How does a small protein grip a surface that mixes greasy side chains with positive charges? This site, on an LRAT domain-containing protein from Pseudomonadota, sets leucines, valines and alanines among lysines and arginines, so a binder must cover nonpolar surface while leaving the charges paired or in water. All structures and binding effects described here are computed, not measured.

Target sequence: MLKVHVWLPHGEMVGHASLSFGTTYVSFWPAEGAGKKDLKVKRRQPGHFMDAIDEDIREEGGRKPHTITLHNVDTQSLAKYVLQLQQEVPQYQLARFNCSHLVADCLKVACGKEPSFKPSAQGYGRLAGTLGRGIWTPHEILRYASELASDKVA

Starting minibinder, 68 residues: QRYEIADGVYVRLIERDGRPYFVVERDGEELIIPAIGADEFISDEYTEEQLEELRILVLFNLIIYLNQ

The two are predicted to dock like this:
Amino acid sequence: MLKVHVWLPHGEMVGHASLSFGTTYVSFWPAEGAGKKDLKVKRRQPGHFMDAIDEDIREEGGRKPHTITLHNVDTQSLAKYVLQLQQEVPQYQLARFNCSHLVADCLKVACGKEPSFKPSAQGYGRLAGTLGRGIWTPHEILRYASELASDKVA
Amino acid sequence: QRYEIADGVYVRLIERDGRPYFVVERDGEELIIPAIGADEFISDEYTEEQLEELRILVLFNLIIYLNQ
């Protein structure tokens, strides 16, 4: 069983995405703290993994996420992948490898299925779609996880 | 000065009451949105990487604006 947690944009917060399975929590941030809410972390920099969902709820202003539960997923392959990421923490870059990109990669490993769509910010309107072509956002993670949940698991 | 950050989409930075705003232009129409985090974008010239950073900054400010 895999839970996908999504905080959509709210106020001055751009949102976040994370996942949990078993006792493992995976939440990818820039190492210089919660710069996502003030948009300071535009450049490639060291990444950081938060330890618990309560830390993310605090960083998201006390808001609880939307949570989608996925059943019958390959948590063994996911656990191996997450261990590799924790041993060699990726560089964080808002444009190229953010929290949502990492969650999308994890979902591909756990579920073995690509999204039916190309990621973009078009869920926020036509202009946003043009500006955010090819970029994973928390909205796109919610969409991908929802597709996976609606598919019949084997 | 305005910059093309995507095909047919331009941005310039303005200040109102001491606060920065993006003026985003497409097809002759303008949208004014807050420019949170724009203090690093004071330059006459931008690299391709810096233009990508500007585009993404505008995008996320737009997302915040549309969800107010």
């Amino acid at each position: 069983m895999l839970k996908v947690h999504v905080w959509l944009p709210h106020g001055e917060m751009v949102g976040h995405a994370s996942l949990s399975f078993g006792t493992t929590y995976v939440s990818f941030w820039p190492a210089e703290g919660a710069g996502k809410k003030d948009l300071k972390v535009k450049r490639r920099q060291p990444g950081h993994f938060m330890d618990a969902i309560d830390e993310d709820i605090r960083e998201e202003g006390g808001r609880k996420p939307h949570t989608i539960t996925l059943h019958n997923v390959d948590t063994q392959s996911l656990a191996k992948y997450v261990l590799q990421l924790q041993q060699e923490v990726p560089q964080y870059q808002l444009a190229r490898f953010n929290c949502s990109h990492l969650v999308a990669d994890c979902l591909k490993v756990a579920c073995g299925k690509e999204p039916s769509f190309k990621p973009s910010a078009q869920g926020y309107g036509r202009l946003a779609g043009t500006l955010g072509r090819g970029i994973w956002t928390p909205h796109e993670i919610l969409r991908y996880a929802s597709e996976l949940a609606s598919d019949k698991v084997a | 000065q305005r910059y093309e950050i995507a095909d047919g989409v331009y941005v310039r930075l303005i200040e109102r009451d001491g606060r920065p705003y993006f003026v985003v232009e497409r097809d002759g129409e303008e949208l004014i949105i807050p420019a949170i985090g724009a203090d690093e974008f004071i330059s006459d010239e931008y690299t391709e990487e810096q233009l990508e950073e500007l585009r993404i900054l505008v995008l996320f400010n737009l997302i915040i604006y549309l969800n107010q």

Each step makes substitutions in the current lead, initially the starting binder, and is judged against it. Substitutions carry forward only where stated.

## Step 1

Binder helix residue E53 has no steady target contact, while L57 rests against target K42. How would you summarise the binding consequence of E53Q with L57F?

Result: Greatly reduced binding is predicted. No reliable bound arrangement emerges, so contacts cannot show which substitution is responsible.

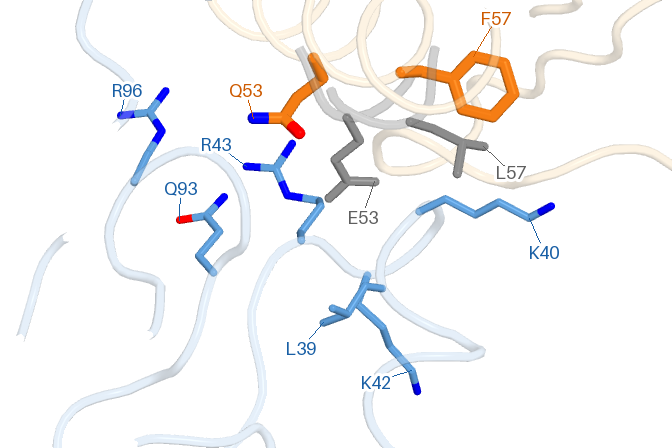
E53Q and L57F near target K42, R43 and R96, with old side chains gray, new ones orange and target residues blue. Only one of the repeated predictions is pictured each time, with dashes for its possible hydrogen bonds; the description keeps to bonds found in a majority of the models.

## Step 2

Binder strand residue L31 grazes target L127, and helix residue I56 meets target A95. Suppose L31I and I56L are introduced: what happens to binding?

Result: It likely improves, and this variant becomes the current lead. Both side chains change branching but keep their partners, leaving the gain unexplained.

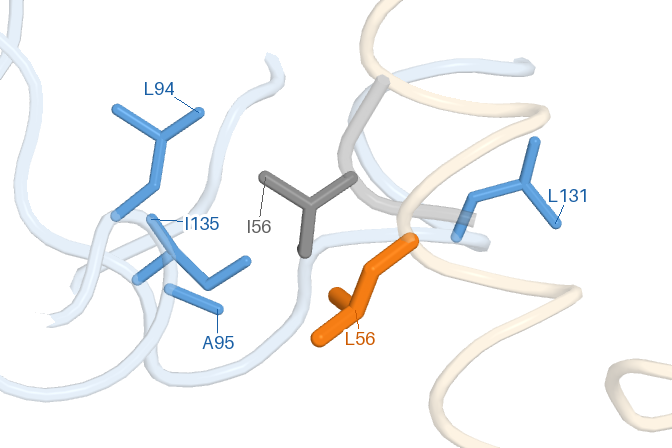
I56L beside target L94, A95 and I135.

## Step 3

On the binder helix, F60 lies against target L39 and L94, and I63 against target Y124. Is F60Y with I63L harmful or helpful to the complex?

Result: Harmful, by prediction. Both keep their partners, and Y60 adds a hydrogen bond to the target L39 backbone. Desolvating the hydroxyl or reshaping position 63 may cost more than that bond returns.

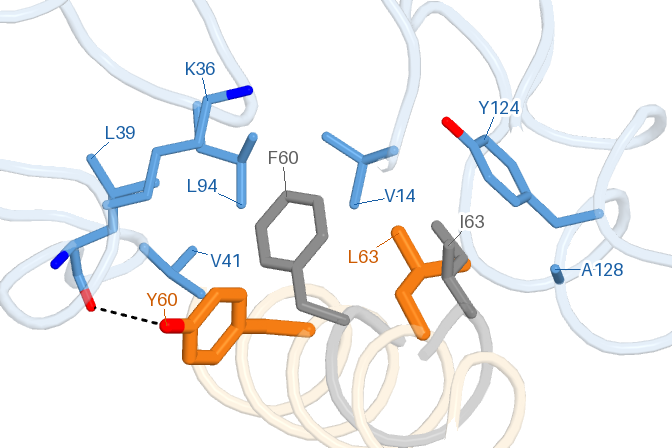
F60Y and I63L near target L39, L94 and Y124.

## Step 4

Binder D39 has no steady partner, E53 now pairs with target R43, and F60 and I63 cover target L39, L94 and Y124. What is the binding consequence of D39Q, E53D, F60V and I63G?

Result: Sharply reduced predicted binding, with no dependable pose. Glycine may contribute by removing a packing side chain and loosening the helix.

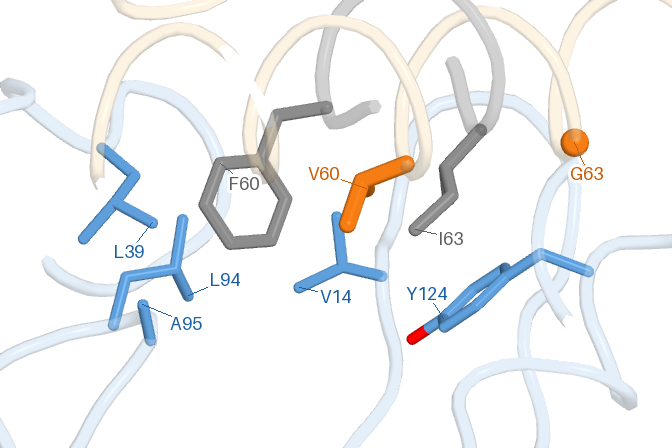
F60V and I63G near target V14, L94 and Y124.

## Step 5

Binder V9 and L59 share target L131, among other nonpolar partners. R26 hydrogen-bonds to target T130, and I64 meets target L39. Suppose V9E, R26Y, L59D and I64V are introduced: what follows?

Result: Binding probably weakens greatly, and the binder cannot be placed reliably. Putting two carboxylates against a nonpolar patch is a plausible cause.

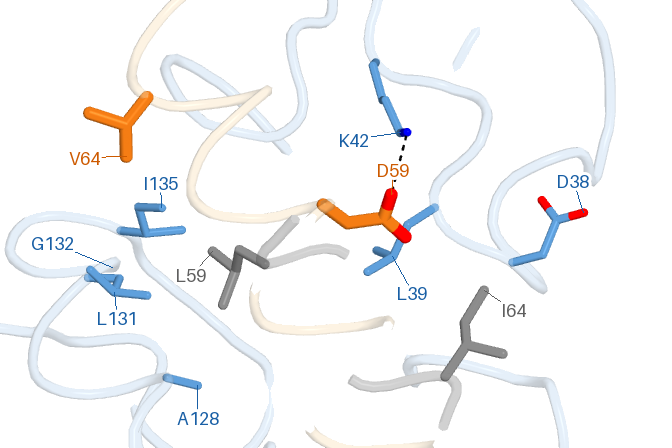
L59D and I64V near target L39, A128 and L131.

## Step 6

Binder strand residue A6 skims target T130 and L131, and terminal Q68 skims target E12. Are A6L and Q68M together harmful or helpful?

Result: Harmful in the model. L6 presses against target T130 and L131, M68 brushes target G11, and binder V9 loses target L131. The leucine may displace its neighbour.

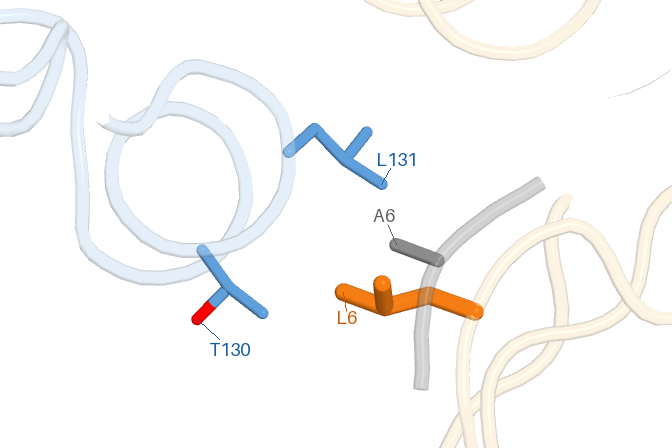
A6L beside target T130 and L131.

## Step 7

Binder loop residue E40 currently lacks a steady partner, and N67, at the helix end, touches target P9. How would you summarise the effect of E40D with N67V?

Result: Enhanced binding is predicted, and both substitutions join the current lead. D40 has no steady contact, while V67 nestles against target E12, V14 and Y124. That packing plausibly helps, though neither substitution is tested alone.

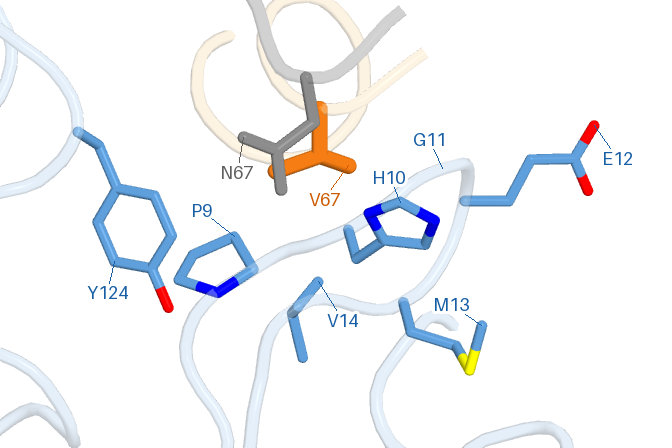
N67V among target P9, E12, V14 and Y124.

## Step 8

Along the binder helix, E52 pairs with target R96, L56 meets target A95, L62 covers target L127 and A128, and L66 grazes target Y124. Suppose E52S, L56S, L62F and L66Y are made: what happens?

Result: Binding probably weakens severely. F62 keeps its partners, but the salt bridge disappears, S56 hardly reaches target A95, and Y66 has no steady contact. These losses may add up.

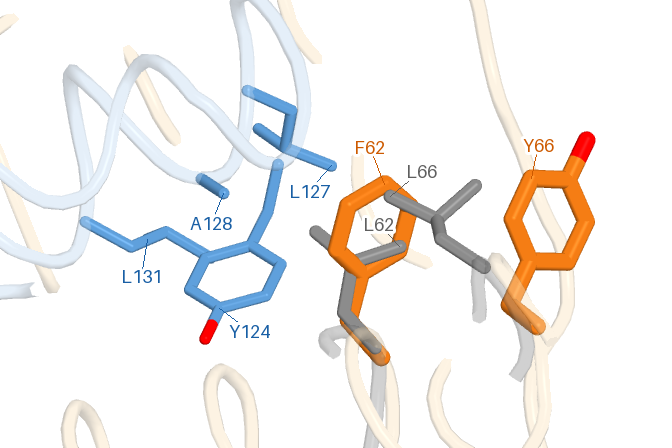
L62F and L66Y near target Y124, L127 and A128.

## Step 9

Binder R55 hydrogen-bonds to the backbone of target L131, a residue binder V58 grazes. F60 covers target L39 and L94, and Q68 brushes target G11 and E12. Is combining R55K, V58T, F60R and Q68K harmful or helpful?

Result: Predicted to be very harmful, with no credible pose. Extra positive charge may be repelled by this basic site.

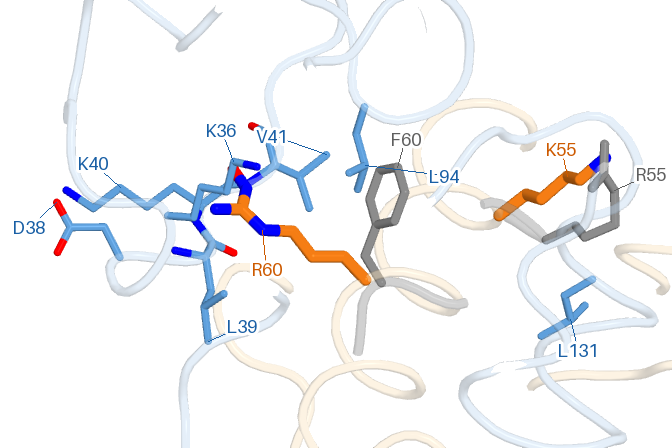
F60R and R55K near target L39, K40, L94 and L131.

## Step 10

Binder D7 has no steady partner, F60 meets target L39 and L94, V67 meets target E12, V14 and Y124, and Q68 skims target G11 and E12. What is the consequence of D7Q, F60T, V67I and Q68L?

Result: Reduced predicted binding. Q7 grazes target T130, I67 adds target M13, and L68 rests on target E12. T60 makes only glancing contacts, a loss that may outweigh these additions.

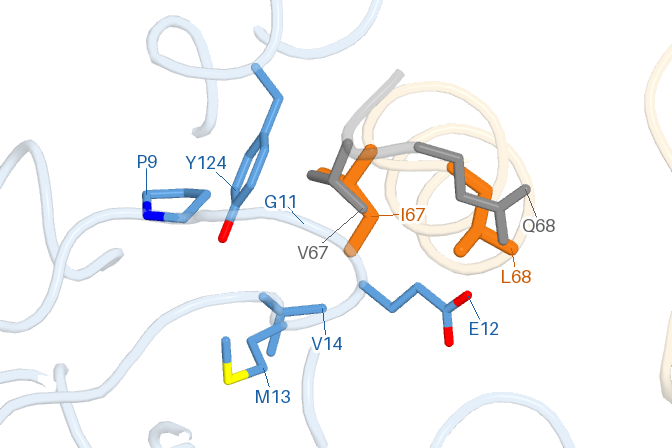
V67I and Q68L near target E12, M13 and V14.

## Step 11

Binder strand residue R26 lies against target R126 and hydrogen-bonds to target T130, while E53 grazes target K42. Suppose R26K and E53D are introduced: how does binding respond?

Result: Probably little change, so the current lead stays. K26 keeps the hydrogen bond but loses packing, perhaps offsetting a new salt bridge from D53 to target K42.

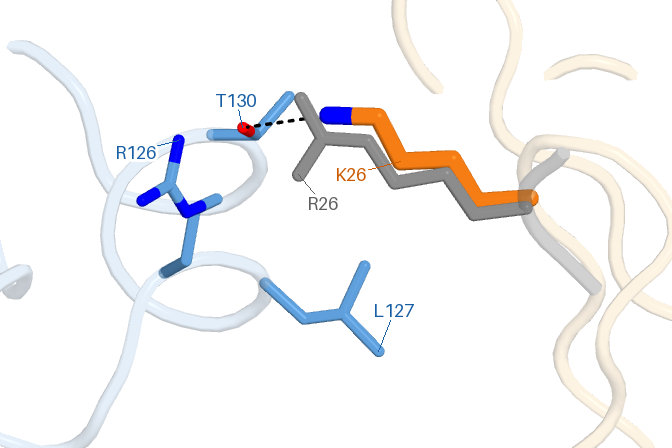
R26K beside target R126, L127 and T130.

## Step 12

Binder F60 contacts target L39 and L94, and V67 contacts target E12, V14 and Y124. Does F60Y with V67N harm or help the complex?

Result: It is expected to harm it. Y60 meets target V14 and L94, while N67 makes a backbone hydrogen bond with target G11. Losing valine's packing is a likely contributor, consistent with step 7.

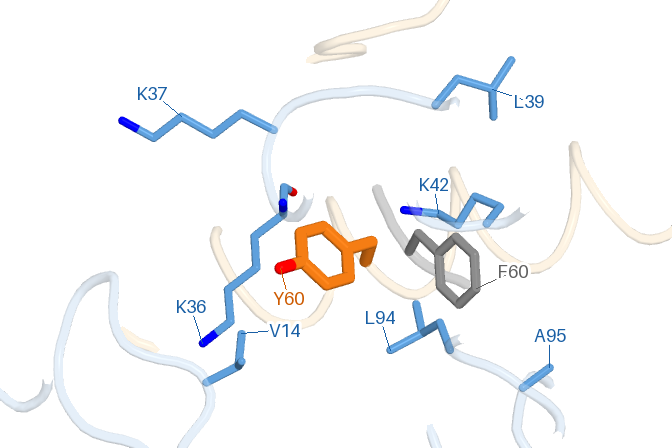
F60Y near target V14, L39 and L94.

## Step 13

Binder E52 forms a salt bridge with target R96, and F60 sits on target L39 and L94. How would you summarise binding after E52W and F60Y?

Result: Reduced, by prediction. W52 lies against target A95 and R96 without pairing charges, and Y60 shifts to target V41. Either change could be responsible.

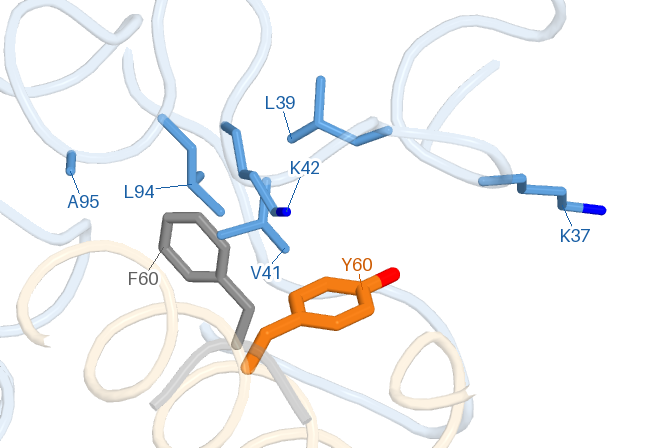
F60Y near target L39, V41 and L94.

## Step 14

Binder R55 holds target L131 through packing and a hydrogen bond to its backbone, while N61 skims target L39. Suppose R55W and N61I are introduced: what happens?

Result: Binding probably falls steeply, and no trustworthy pose emerges. Rigid tryptophan may be unable to reproduce arginine's reach to the backbone.

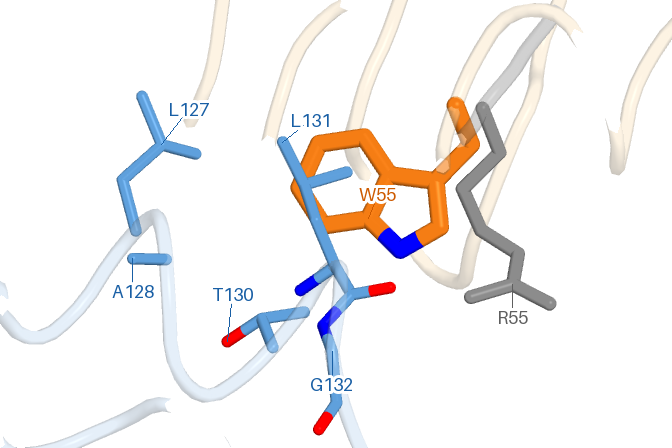
R55W, overlaid on the earlier design's pose, near target T130, L131 and G132.

## Step 15

Binder L59 fits against target A128, L131 and G132, and N61 brushes target L39. Is L59V with N61A harmful or helpful?

Result: Harmful, as computed, despite contacts gained elsewhere. V59 trades target A128 for I135, and A61 has no steady partner. Shorter, β-branched valine may suit this helical position less well.

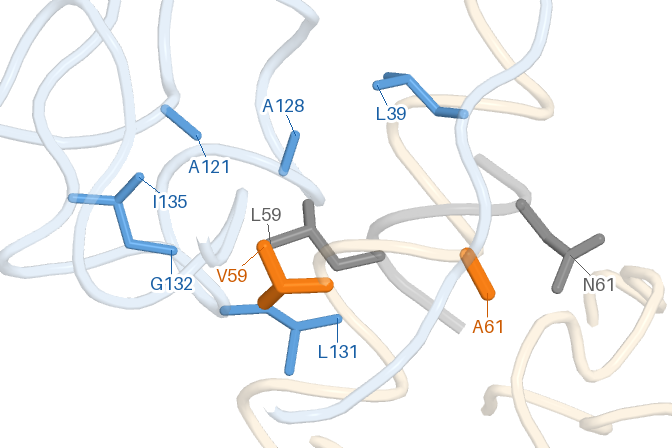
L59V and N61A near target L39, A128, L131 and I135.

## Step 16

Binder R26 contacts target R126 and T130, and L57 only grazes target K42. What is the binding consequence of R26Q with L57K?

Result: Essentially unaltered predicted binding, and the current lead stays. Q26 keeps the hydrogen bond to target T130 and meets target L127, while K57 skims target L39 and K40. Both positions seem to tolerate these polar replacements.

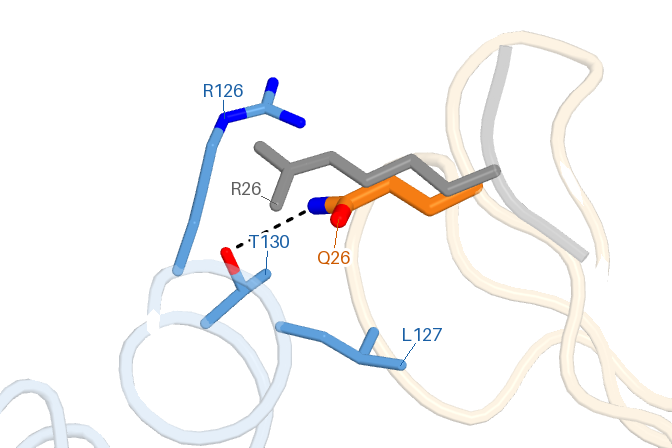
R26Q beside target R126, L127 and T130.

## Step 17

Binder R26 touches target R126 and T130, and V67 sits against target E12, V14 and Y124. Suppose R26Y and V67N are made: what happens to binding?

Result: It probably weakens. Y26 makes the same contacts as the tolerated Q26, while N67 moves to target P9 and H10, hydrogen-bonding to the proline backbone. Suspicion again falls on the lost valine packing.

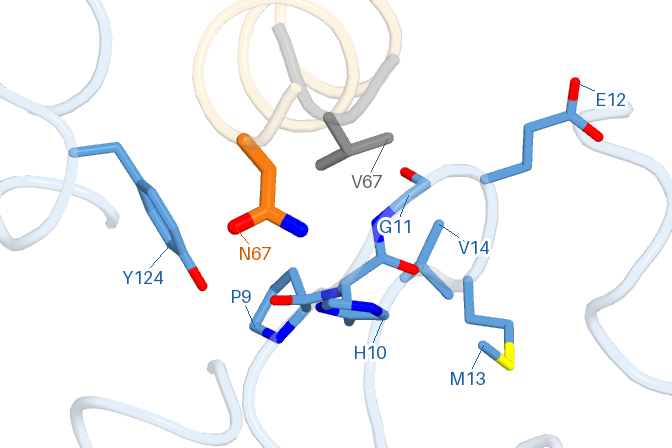
V67N near target P9, H10, V14 and Y124.

## Step 18

Binder P20 has no steady partner, R26 contacts target R126 and T130, I31 grazes target L127, and F60 covers target L39 and L94. Is combining P20R, R26M, I31L and F60D harmful or helpful?

Result: Helpful, by prediction, and this becomes the current lead. D60 hydrogen-bonds to target Q93 and the target A95 backbone. M26 lies across target R126, L127 and T130, and binder D27 gains a salt bridge to target R126. R20 has no steady contact, and the restored L31 still grazes target L127.

Aspartate may replace ring packing with well-placed polar bonds, while methionine may relieve repulsion between arginines. No single substitution can be given the credit.

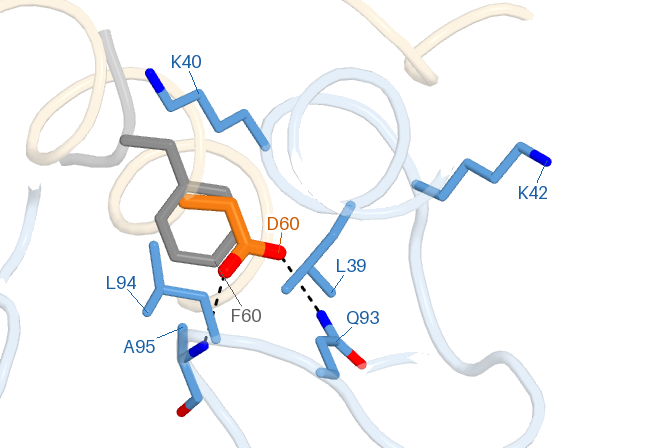
F60D near target Q93, L94 and A95.

## What the target wants

The best design is that of step 18, with predicted binding far better than the start. It carries P20R, R26M, E40D, I56L, F60D and N67V.

Final sequence: QRYEIADGVYVRLIERDGRRYFVVEMDGEELIIPAIGADDFISDEYTEEQLEELRLLVLDNLIIYLVQ

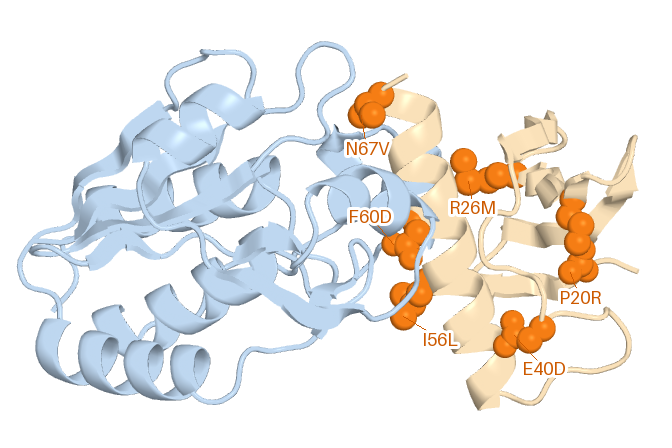
The final complex, with target pale blue, binder pale orange and side chains that differ from the start as orange spheres.

The predictions favor a nonpolar core, with binder I5, V9, V24, L59 and L62 covering target L127, A128 and L131. They also favor aliphatic side chains elsewhere on the helix: L56 against target A95, and I63 and V67 against target V14 and Y124.

Around that core, the favored design keeps R55 bonded to the target L131 backbone and pairs binder D7, D27, D40 and E53 with target R133, R126, R43 and R96, respectively. Binder position 26 accepts several side chains, including uncharged methionine. Position 60 works with phenylalanine packing or, in the best design, aspartate hydrogen bonds.

The predictions disfavor variants with charges at binder positions 9 and 59, glycine at 63, a bulkier residue at 6, asparagine at 67, lysine or tryptophan at 55, or tyrosine, valine, threonine or arginine at 60. Each warning is an inference from substitutions made in combination.